The target was the bacterial thiamine biosynthesis protein ThiS.

Target sequence: MSVTIYLNQQAIELIASSSLQQLHSQLNLPAQGCVFSINGHVVPKSEWEQTMLSSGDQISLFQAIAGG

Starting nanobody (VHH), numbered sequentially along the chain: QVQLVETGGGLVQPGGSLRLSCTASGFTFSSYAMNWVRQAPGKGLEWLSGIKDKTGKAYYADSVKGRFTISRDNAKNTLYLQMNSLQPDDTAVYFCARIADSPDPNDEGYWGQGTQVTVSS

The predicted pose of the binder on its target:
Amino acid sequence: MSVTIYLNQQAIELIASSSLQQLHSQLNLPAQGCVFSINGHVVPKSEWEQTMLSSGDQISLFQAIAGG
Amino acid sequence: QVQLVETGGGLVQPGGSLRLSCTASGFTFSSYAMNWVRQAPGKGLEWLSGIKDKTGKAYYADSVKGRFTISRDNAKNTLYLQMNSLQPDDTAVYFCARIADSPDPNDEGYWGQGTQVTVSS
């Protein structure tokens, strides 16, 4: 079973019950600098694992400049 | 604790310019990369620009390259965004942000409250 989400307006098929953390891992993204928002709301990194994705979710992803 | 405060927004005509400032407190500003991000009405977040802490190397999204210039003054704990050739599509709330930079689950990002920029004739 799958869900369709929109990542930066591009449709992506995921396994049902995928979390934001699983999406991050599936895309092979760097550990640093990634920012996700869902339907206009930033999801803090501490919430990625428990944030489950639903069909139709509008997800923004960008990689910012991190460091310190 | 950590505080980021954006100023300099306002109403400007198409083709105009604005300079945004972000004053930082509660952390060692000079030790962190900083970013500008905007959110247009009803849209998602859009990363615009970032600047490294030590080298001062600047990075830009293609949508603003050539029009916007990021800079920082570490002595004043202030981040800047110079915006030129503004168009109605640049209308948004502009945020400065220190983005979480590690796998440490306790290292959350910090965001200012935002400053409104409206480009309209």

All structures and binding effects described here were predicted by computation, and none was measured.

In round 1, K52E/G109D was predicted to strengthen binding relative to the starting design. In the binder's CDR3, G109 had made no lasting contact, whereas D109 formed a salt bridge with target K45. In CDR2, K52 had rested against target I65, which E52 only grazed. Binder I99 also gained a backbone hydrogen bond with target G67, and binder P105 came to lie against target S46, while the contacts of binder L45 and E108 with target V42 and S46 were lost. The new charge pair was a plausible source of the gain, although the mutations were not tested separately. This variant became the reference.

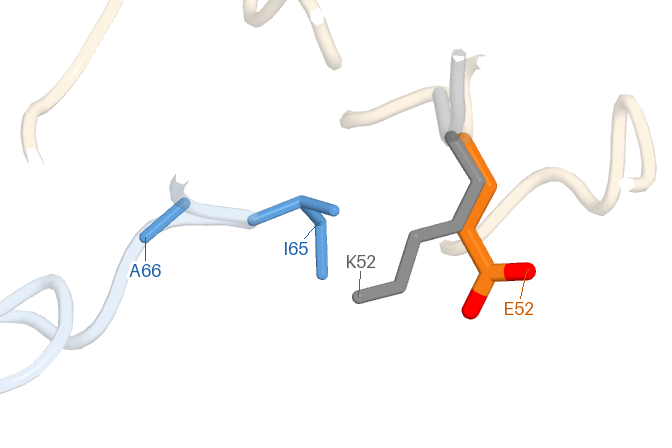
K52E beside target I65 and A66, with the old side chain in gray, the new one in orange and target residues in blue. These views use one predicted model apiece and draw its polar contacts as dashes; the description keeps to bonds found in a majority of the models.

Round 2 introduced A100P/D101H in CDR3, and predicted affinity decreased sharply. The backbone of A100 had been hydrogen bonded to that of target G33, and proline, which has no amide hydrogen and restricts the backbone, lost this bond. H101 stayed against target A66 and G67, reached G68 and made a backbone hydrogen bond to target Q32. However, binder I99 lost its bond to target G67 and binder P105 left target S46, suggesting that the loop had shifted. The reference was retained.

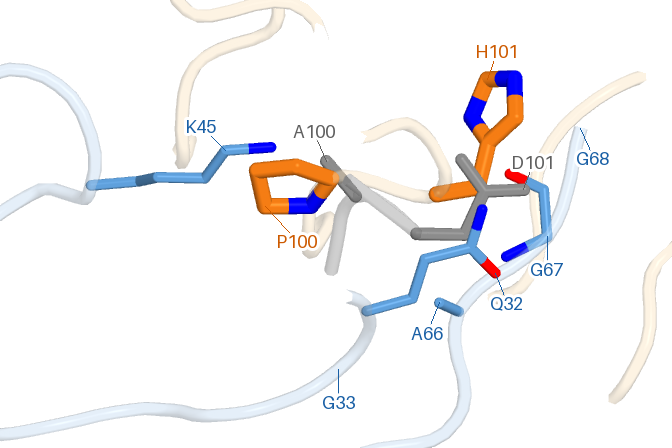
A100P/D101H with target Q32, G33, K45 and A66 to G68.

The round 3 variant, I99Q/D107E, was predicted to bind far more weakly and was discarded. It could not be placed reliably on the target. In the reference, CDR3 residue I99 lay against target G33, V35 and A64, while D107 only brushed target K45. A polar amide would probably suit that nonpolar patch less well than isoleucine, though D107E may also have contributed.

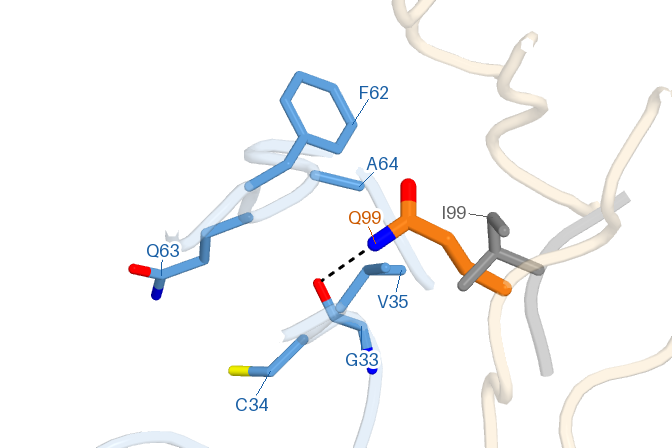
I99Q with target G33 to V35 and F62 to A64.

Round 4 tested D109K alone, which was predicted to weaken binding greatly. The salt bridge to target K45 disappeared, and K109 found no stable partner. Binder A33 and A100 also lost their backbone bonds to target G67 and G33, respectively, and binder I99 drew away from G33. Placing a positive charge near the target lysine probably replaced attraction with repulsion and disturbed the surrounding fit. D109 was kept.

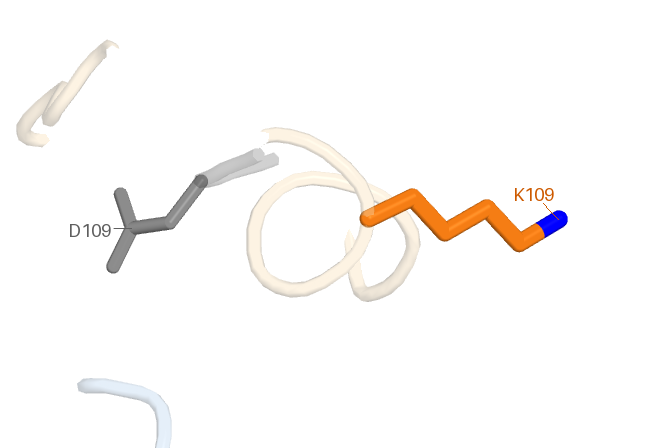
D109K, with the previous binder superimposed on the new pose and no target residue near enough to be drawn.

With G50E/D107G in round 5, predicted affinity decreased steeply, and no dependable binding pose emerged. CDR2 residue G50 had lightly touched target I65, so glutamate may have forced bulk and charge into a tight space beside a hydrophobic side chain. Glycine at 107, near target K45, could also have loosened CDR3. Neither mutation was carried forward.

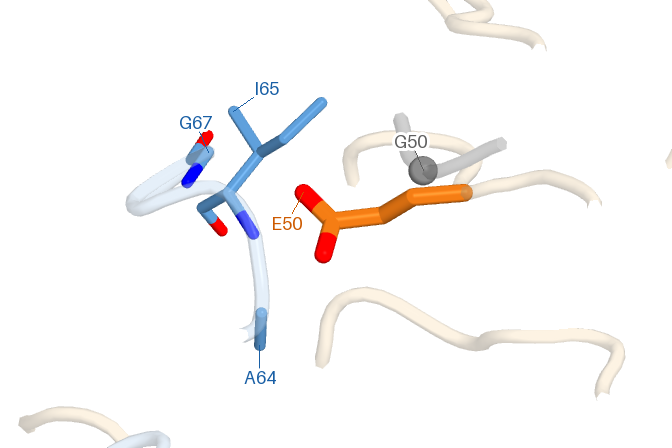
G50E with target A64, I65 and G67.

Round 6 combined A33W/A100S, and the variant was predicted to bind more weakly than the reference. In CDR1, W33 preserved the alanine's contact with target I65 and its backbone bond to target G67, and it spread onto A66 and G67. S100 exchanged the backbone bond to target G33 for a hydrogen bond to target K45, which binder P105 now also contacted. Meanwhile, binder N35 and W47 lost their packing against target I65, and binder Y32 left target G68. The large indole may have gained its contacts by displacing those of its neighbours. The reference stood.

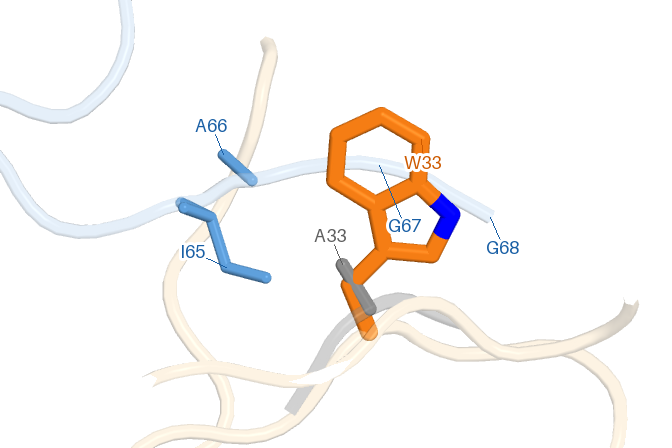
A33W with target I65 to G68.

In round 7, S31L/P105V left predicted affinity essentially unchanged. CDR1 position 31 only skimmed the target's C-terminal glycines, whether it held serine or leucine. In CDR3, V105 gave up the contact that proline had made with target S46, suggesting that this contact mattered little. The variant was not adopted.

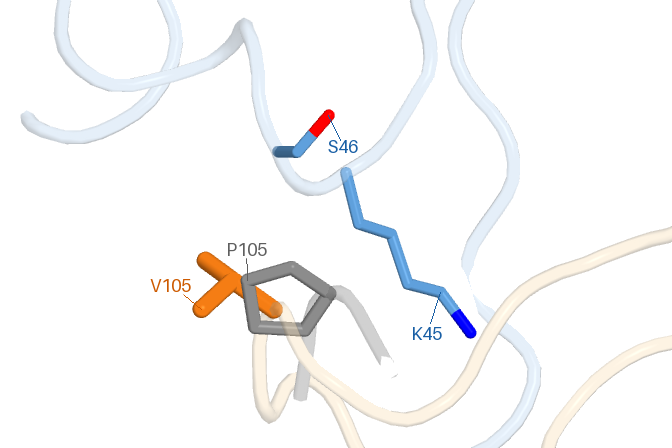
P105V with target K45 and S46.

Round 8 brought in K54R/D101G, and predicted affinity increased. Neither lysine nor arginine at CDR2 position 54 engaged the target consistently. D101 had lain against target Q32, A66 and G67, which G101 touched only lightly, and binder A100 lost its backbone bond to target G33. The contacts therefore did not explain the gain. Glycine may have eased the loop's conformation or avoided the cost of partly burying a carboxylate, but its effect was not isolated. Both mutations entered the reference.

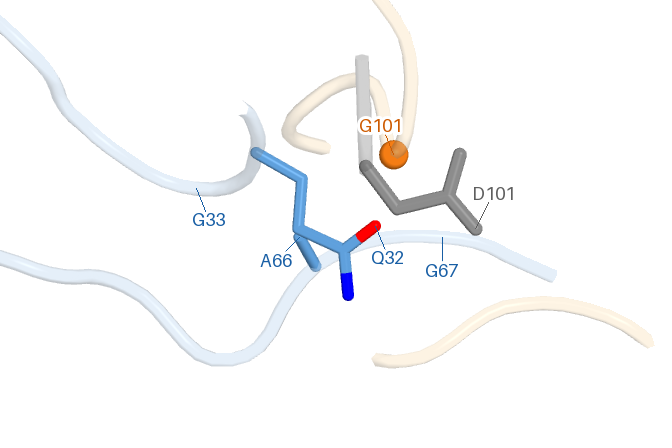
D101G with target Q32, G33, A66 and G67.

A100W/P103S, in round 9, was predicted to weaken binding substantially. Where A100 had made only glancing contacts, W100 pressed against target A31, Q32 and K45 and restored the backbone bond to target G33. S103 lost the proline's faint contact with target K45. Binder A33 and I99 both lost their backbone bonds to target G67, and binder S102 lost its bond to K45. The added packing apparently did not compensate for a looser hold on the target's tail, and the pair was dropped.

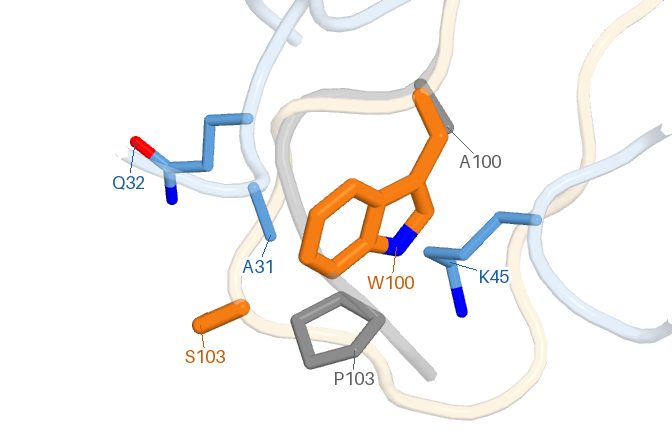
A100W/P103S with target A31, Q32 and K45.

Round 10 examined S31N, and the variant was predicted to bind about as tightly as the reference. Like serine, asparagine made only marginal contact with target G67 and G68. Together with round 7, this suggested a tolerant position at the rim of the interface. S31 was retained.

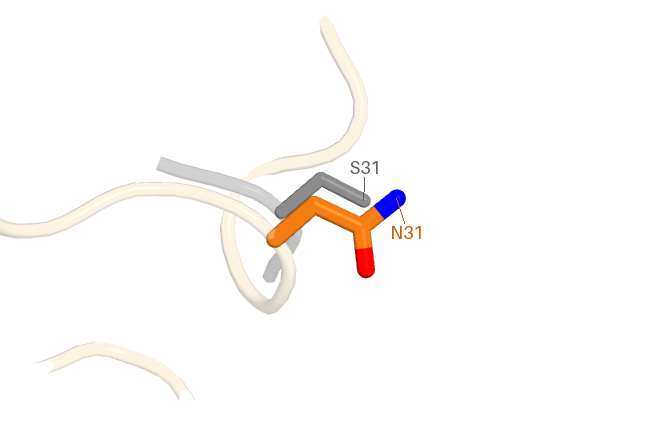
S31N, with no target residue near enough to be drawn.

In round 11, A100S/D107Y produced a large decrease in predicted affinity. The complex could not be modelled with confidence, so there were no new contacts to interpret. Both original CDR3 residues had been loosely associated with target K45, and A100 also with target G33, A66 and G67. Such light contacts did not account for the loss, which may have reflected a change in loop shape. The reference was unchanged.

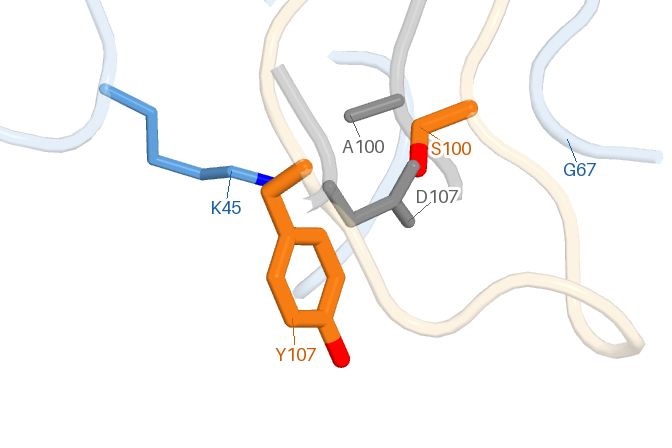
A100S/D107Y superimposed on the earlier design's pose, with target K45 and G67.

The single mutation N35L followed in round 12 and was predicted to weaken binding severely, leaving no reliable pose. CDR1 residue N35 had sat against target A64 and I65 and hydrogen bonded to the I65 backbone. Leucine is similar in size but its side chain cannot make that bond, so it probably left a polar backbone group without a partner. Even beside hydrophobic target side chains, a polar residue appeared preferable, and N35 was kept.

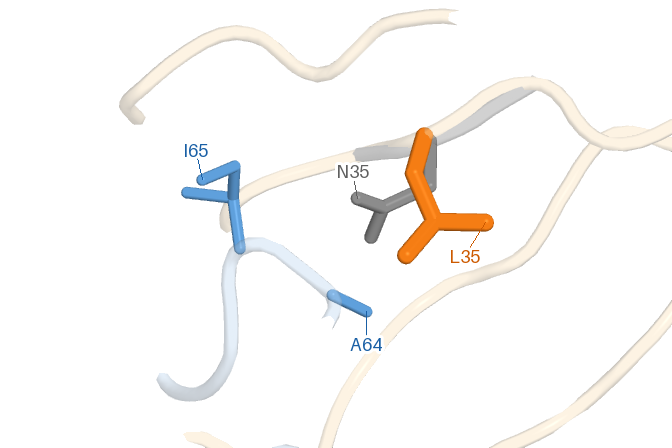
N35L superimposed on the earlier design's pose, with target A64 and I65.

Round 13 paired Y59T/A100Q, giving a variant predicted to bind much more weakly. The CDR2 tyrosine had covered part of target I65, which the shorter threonine scarcely reached. Q100 leaned against target K45, but the hydrogen bonds from binder S102 to K45 and from binder Q39 to target G40 were lost. Either reduced burial of I65 or crowding in CDR3 could have been responsible. Both mutations were set aside.

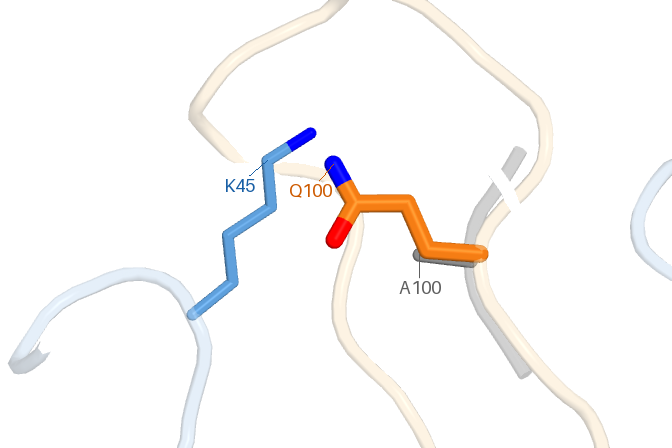
A100Q with target K45.

Round 14 tested A33I, for which predicted affinity decreased greatly and no trustworthy pose was obtained. Binder A33 had contacted target I65 while its backbone bonded to target G67. That close approach probably left little room for a branched side chain, in keeping with the loss seen when tryptophan occupied this position in round 6. Alanine remained in the reference.

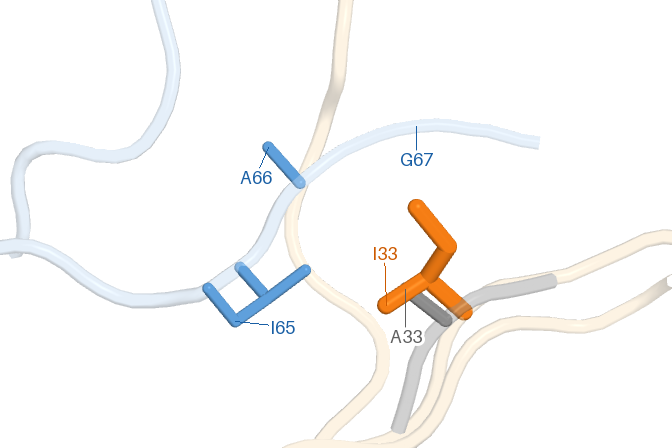
A33I with target I65, A66 and G67.

In round 15, G101H/S102G was predicted to weaken binding by a wide margin. H101 hydrogen bonded to target Q32 and lay against Q32, A66 and G67, whereas G102 lost the serine's backbone bond to target K45. The salt bridge from binder D109 to K45, no longer steady in the reference, reappeared. As in round 9, however, added contacts came with the loss of the backbone bonds from binder A33 and I99 to target G67, which may have mattered more. The variant was rejected.

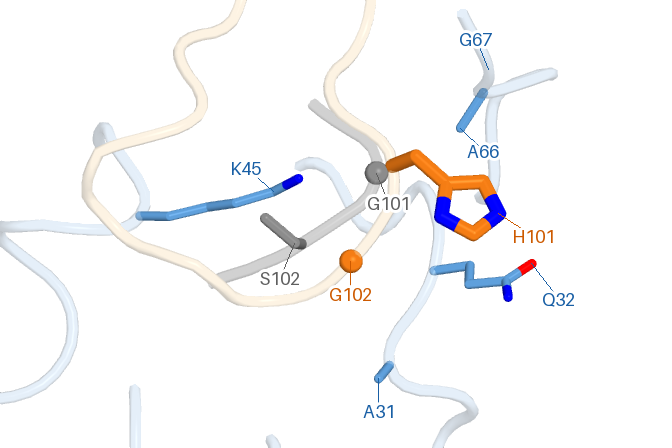
G101H/S102G with target A31, Q32, K45, A66 and G67.

The round 16 variant, D53G/I99V, was predicted to bind far more weakly and was not kept. In CDR2, G53 lost the aspartate's slight contact with target G68. V99 retained the contacts with target G33, V35 and A64 and the backbone bond to G67, and it also reached target A66. The contacts offered no clear explanation, although valine, one carbon smaller, may have filled the site less completely.

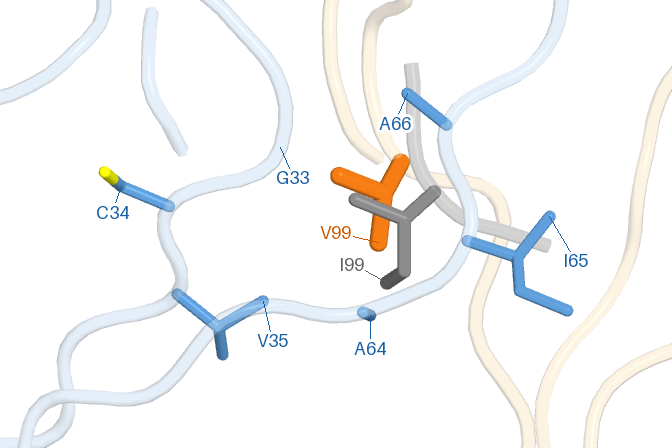
I99V with target G33 to V35 and A64 to A66.

Round 17 introduced I99N alone, and predicted affinity decreased sharply. The variant had no convincing placement on the target. A shorter, polar side chain was presumably a poor match for the surface formed by target G33, V35 and A64, as glutamine may have been in round 3. I99 was retained.

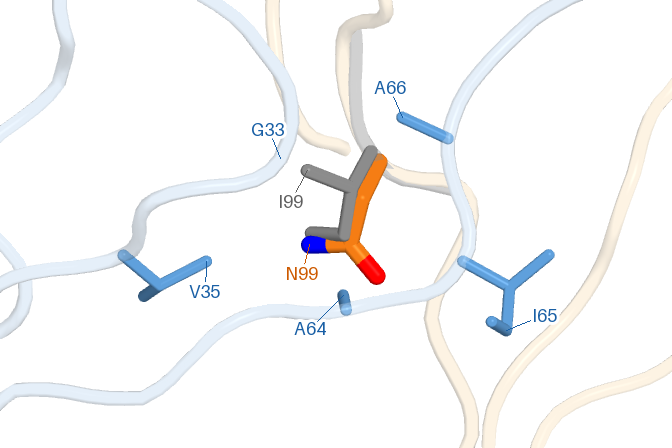
I99N with target G33, V35 and A64 to A66.

In round 18, D53G by itself was predicted to strengthen binding, and it joined the reference. The only change in contacts was the loss of a faint touch on target G68, which did not explain the gain. Removing a negative charge near the target's C-terminus, or allowing CDR2 more freedom, may have helped. Because the round 16 variant differed from this one only by I99V, its large predicted loss could now be traced to the valine.

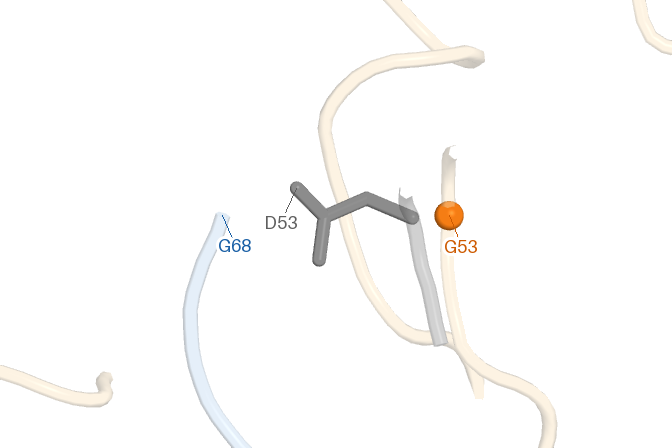
D53G with target G68.

The best design overall was the round 18 variant, which carried K52E/D53G/K54R/D101G/G109D. It was predicted to bind far more tightly than the starting nanobody, and its interface was modelled with moderate confidence.

Final sequence: QVQLVETGGGLVQPGGSLRLSCTASGFTFSSYAMNWVRQAPGKGLEWLSGIEGRTGKAYYADSVKGRFTISRDNAKNTLYLQMNSLQPDDTAVYFCARIAGSPDPNDEDYWGQGTQVTVSS

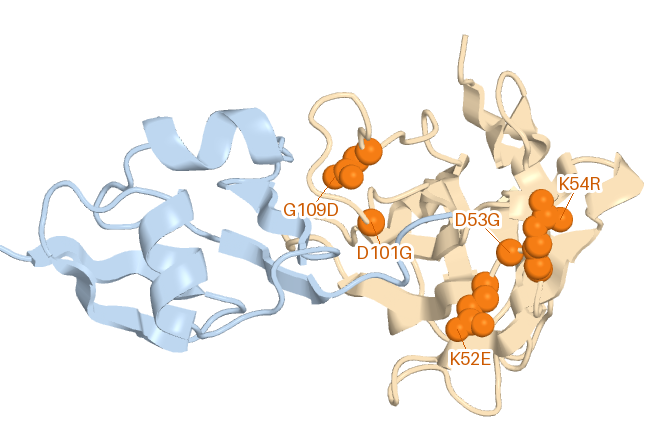
The final complex, with the target in pale blue, the binder in pale orange and the side chains that differ from the start as orange spheres.

Overall, the predictions favored a binder that held the C-terminal stretch of ThiS through hydrophobic packing and hydrogen bonds to its backbone. Binder framework residues V37, L45 and W47 surrounded target F62, and binder W111 covered target V35 and V42, although none of these was varied. Binder A33, N35, W47 and Y59 enclosed target I65, binder Y32 lay against the terminal glycines, and the backbones of binder A33 and I99 bonded to target G67. The clearest preferences were for a small side chain at binder position 33, a hydrogen-bonding amide at 35 and isoleucine, rather than a smaller or polar residue, at 99. At 109, near target K45, aspartate was strongly favored over lysine, even though its salt bridge did not persist in the final model.

Around this core, the predictions favored glycine over aspartate at binder position 53 and tolerated changes at 31. Evidence from paired mutations alone pointed, less firmly, to glycine at 50 and 101, tyrosine at 59, alanine at 100 and aspartate at 107. The changes to avoid were added bulk at 33, 100 or 101, loss of polarity at 35, reduced hydrophobic packing at 99 and positive charge at 109. Variants that gained contacts while giving up backbone bonds to target G67 were consistently predicted to bind more weakly.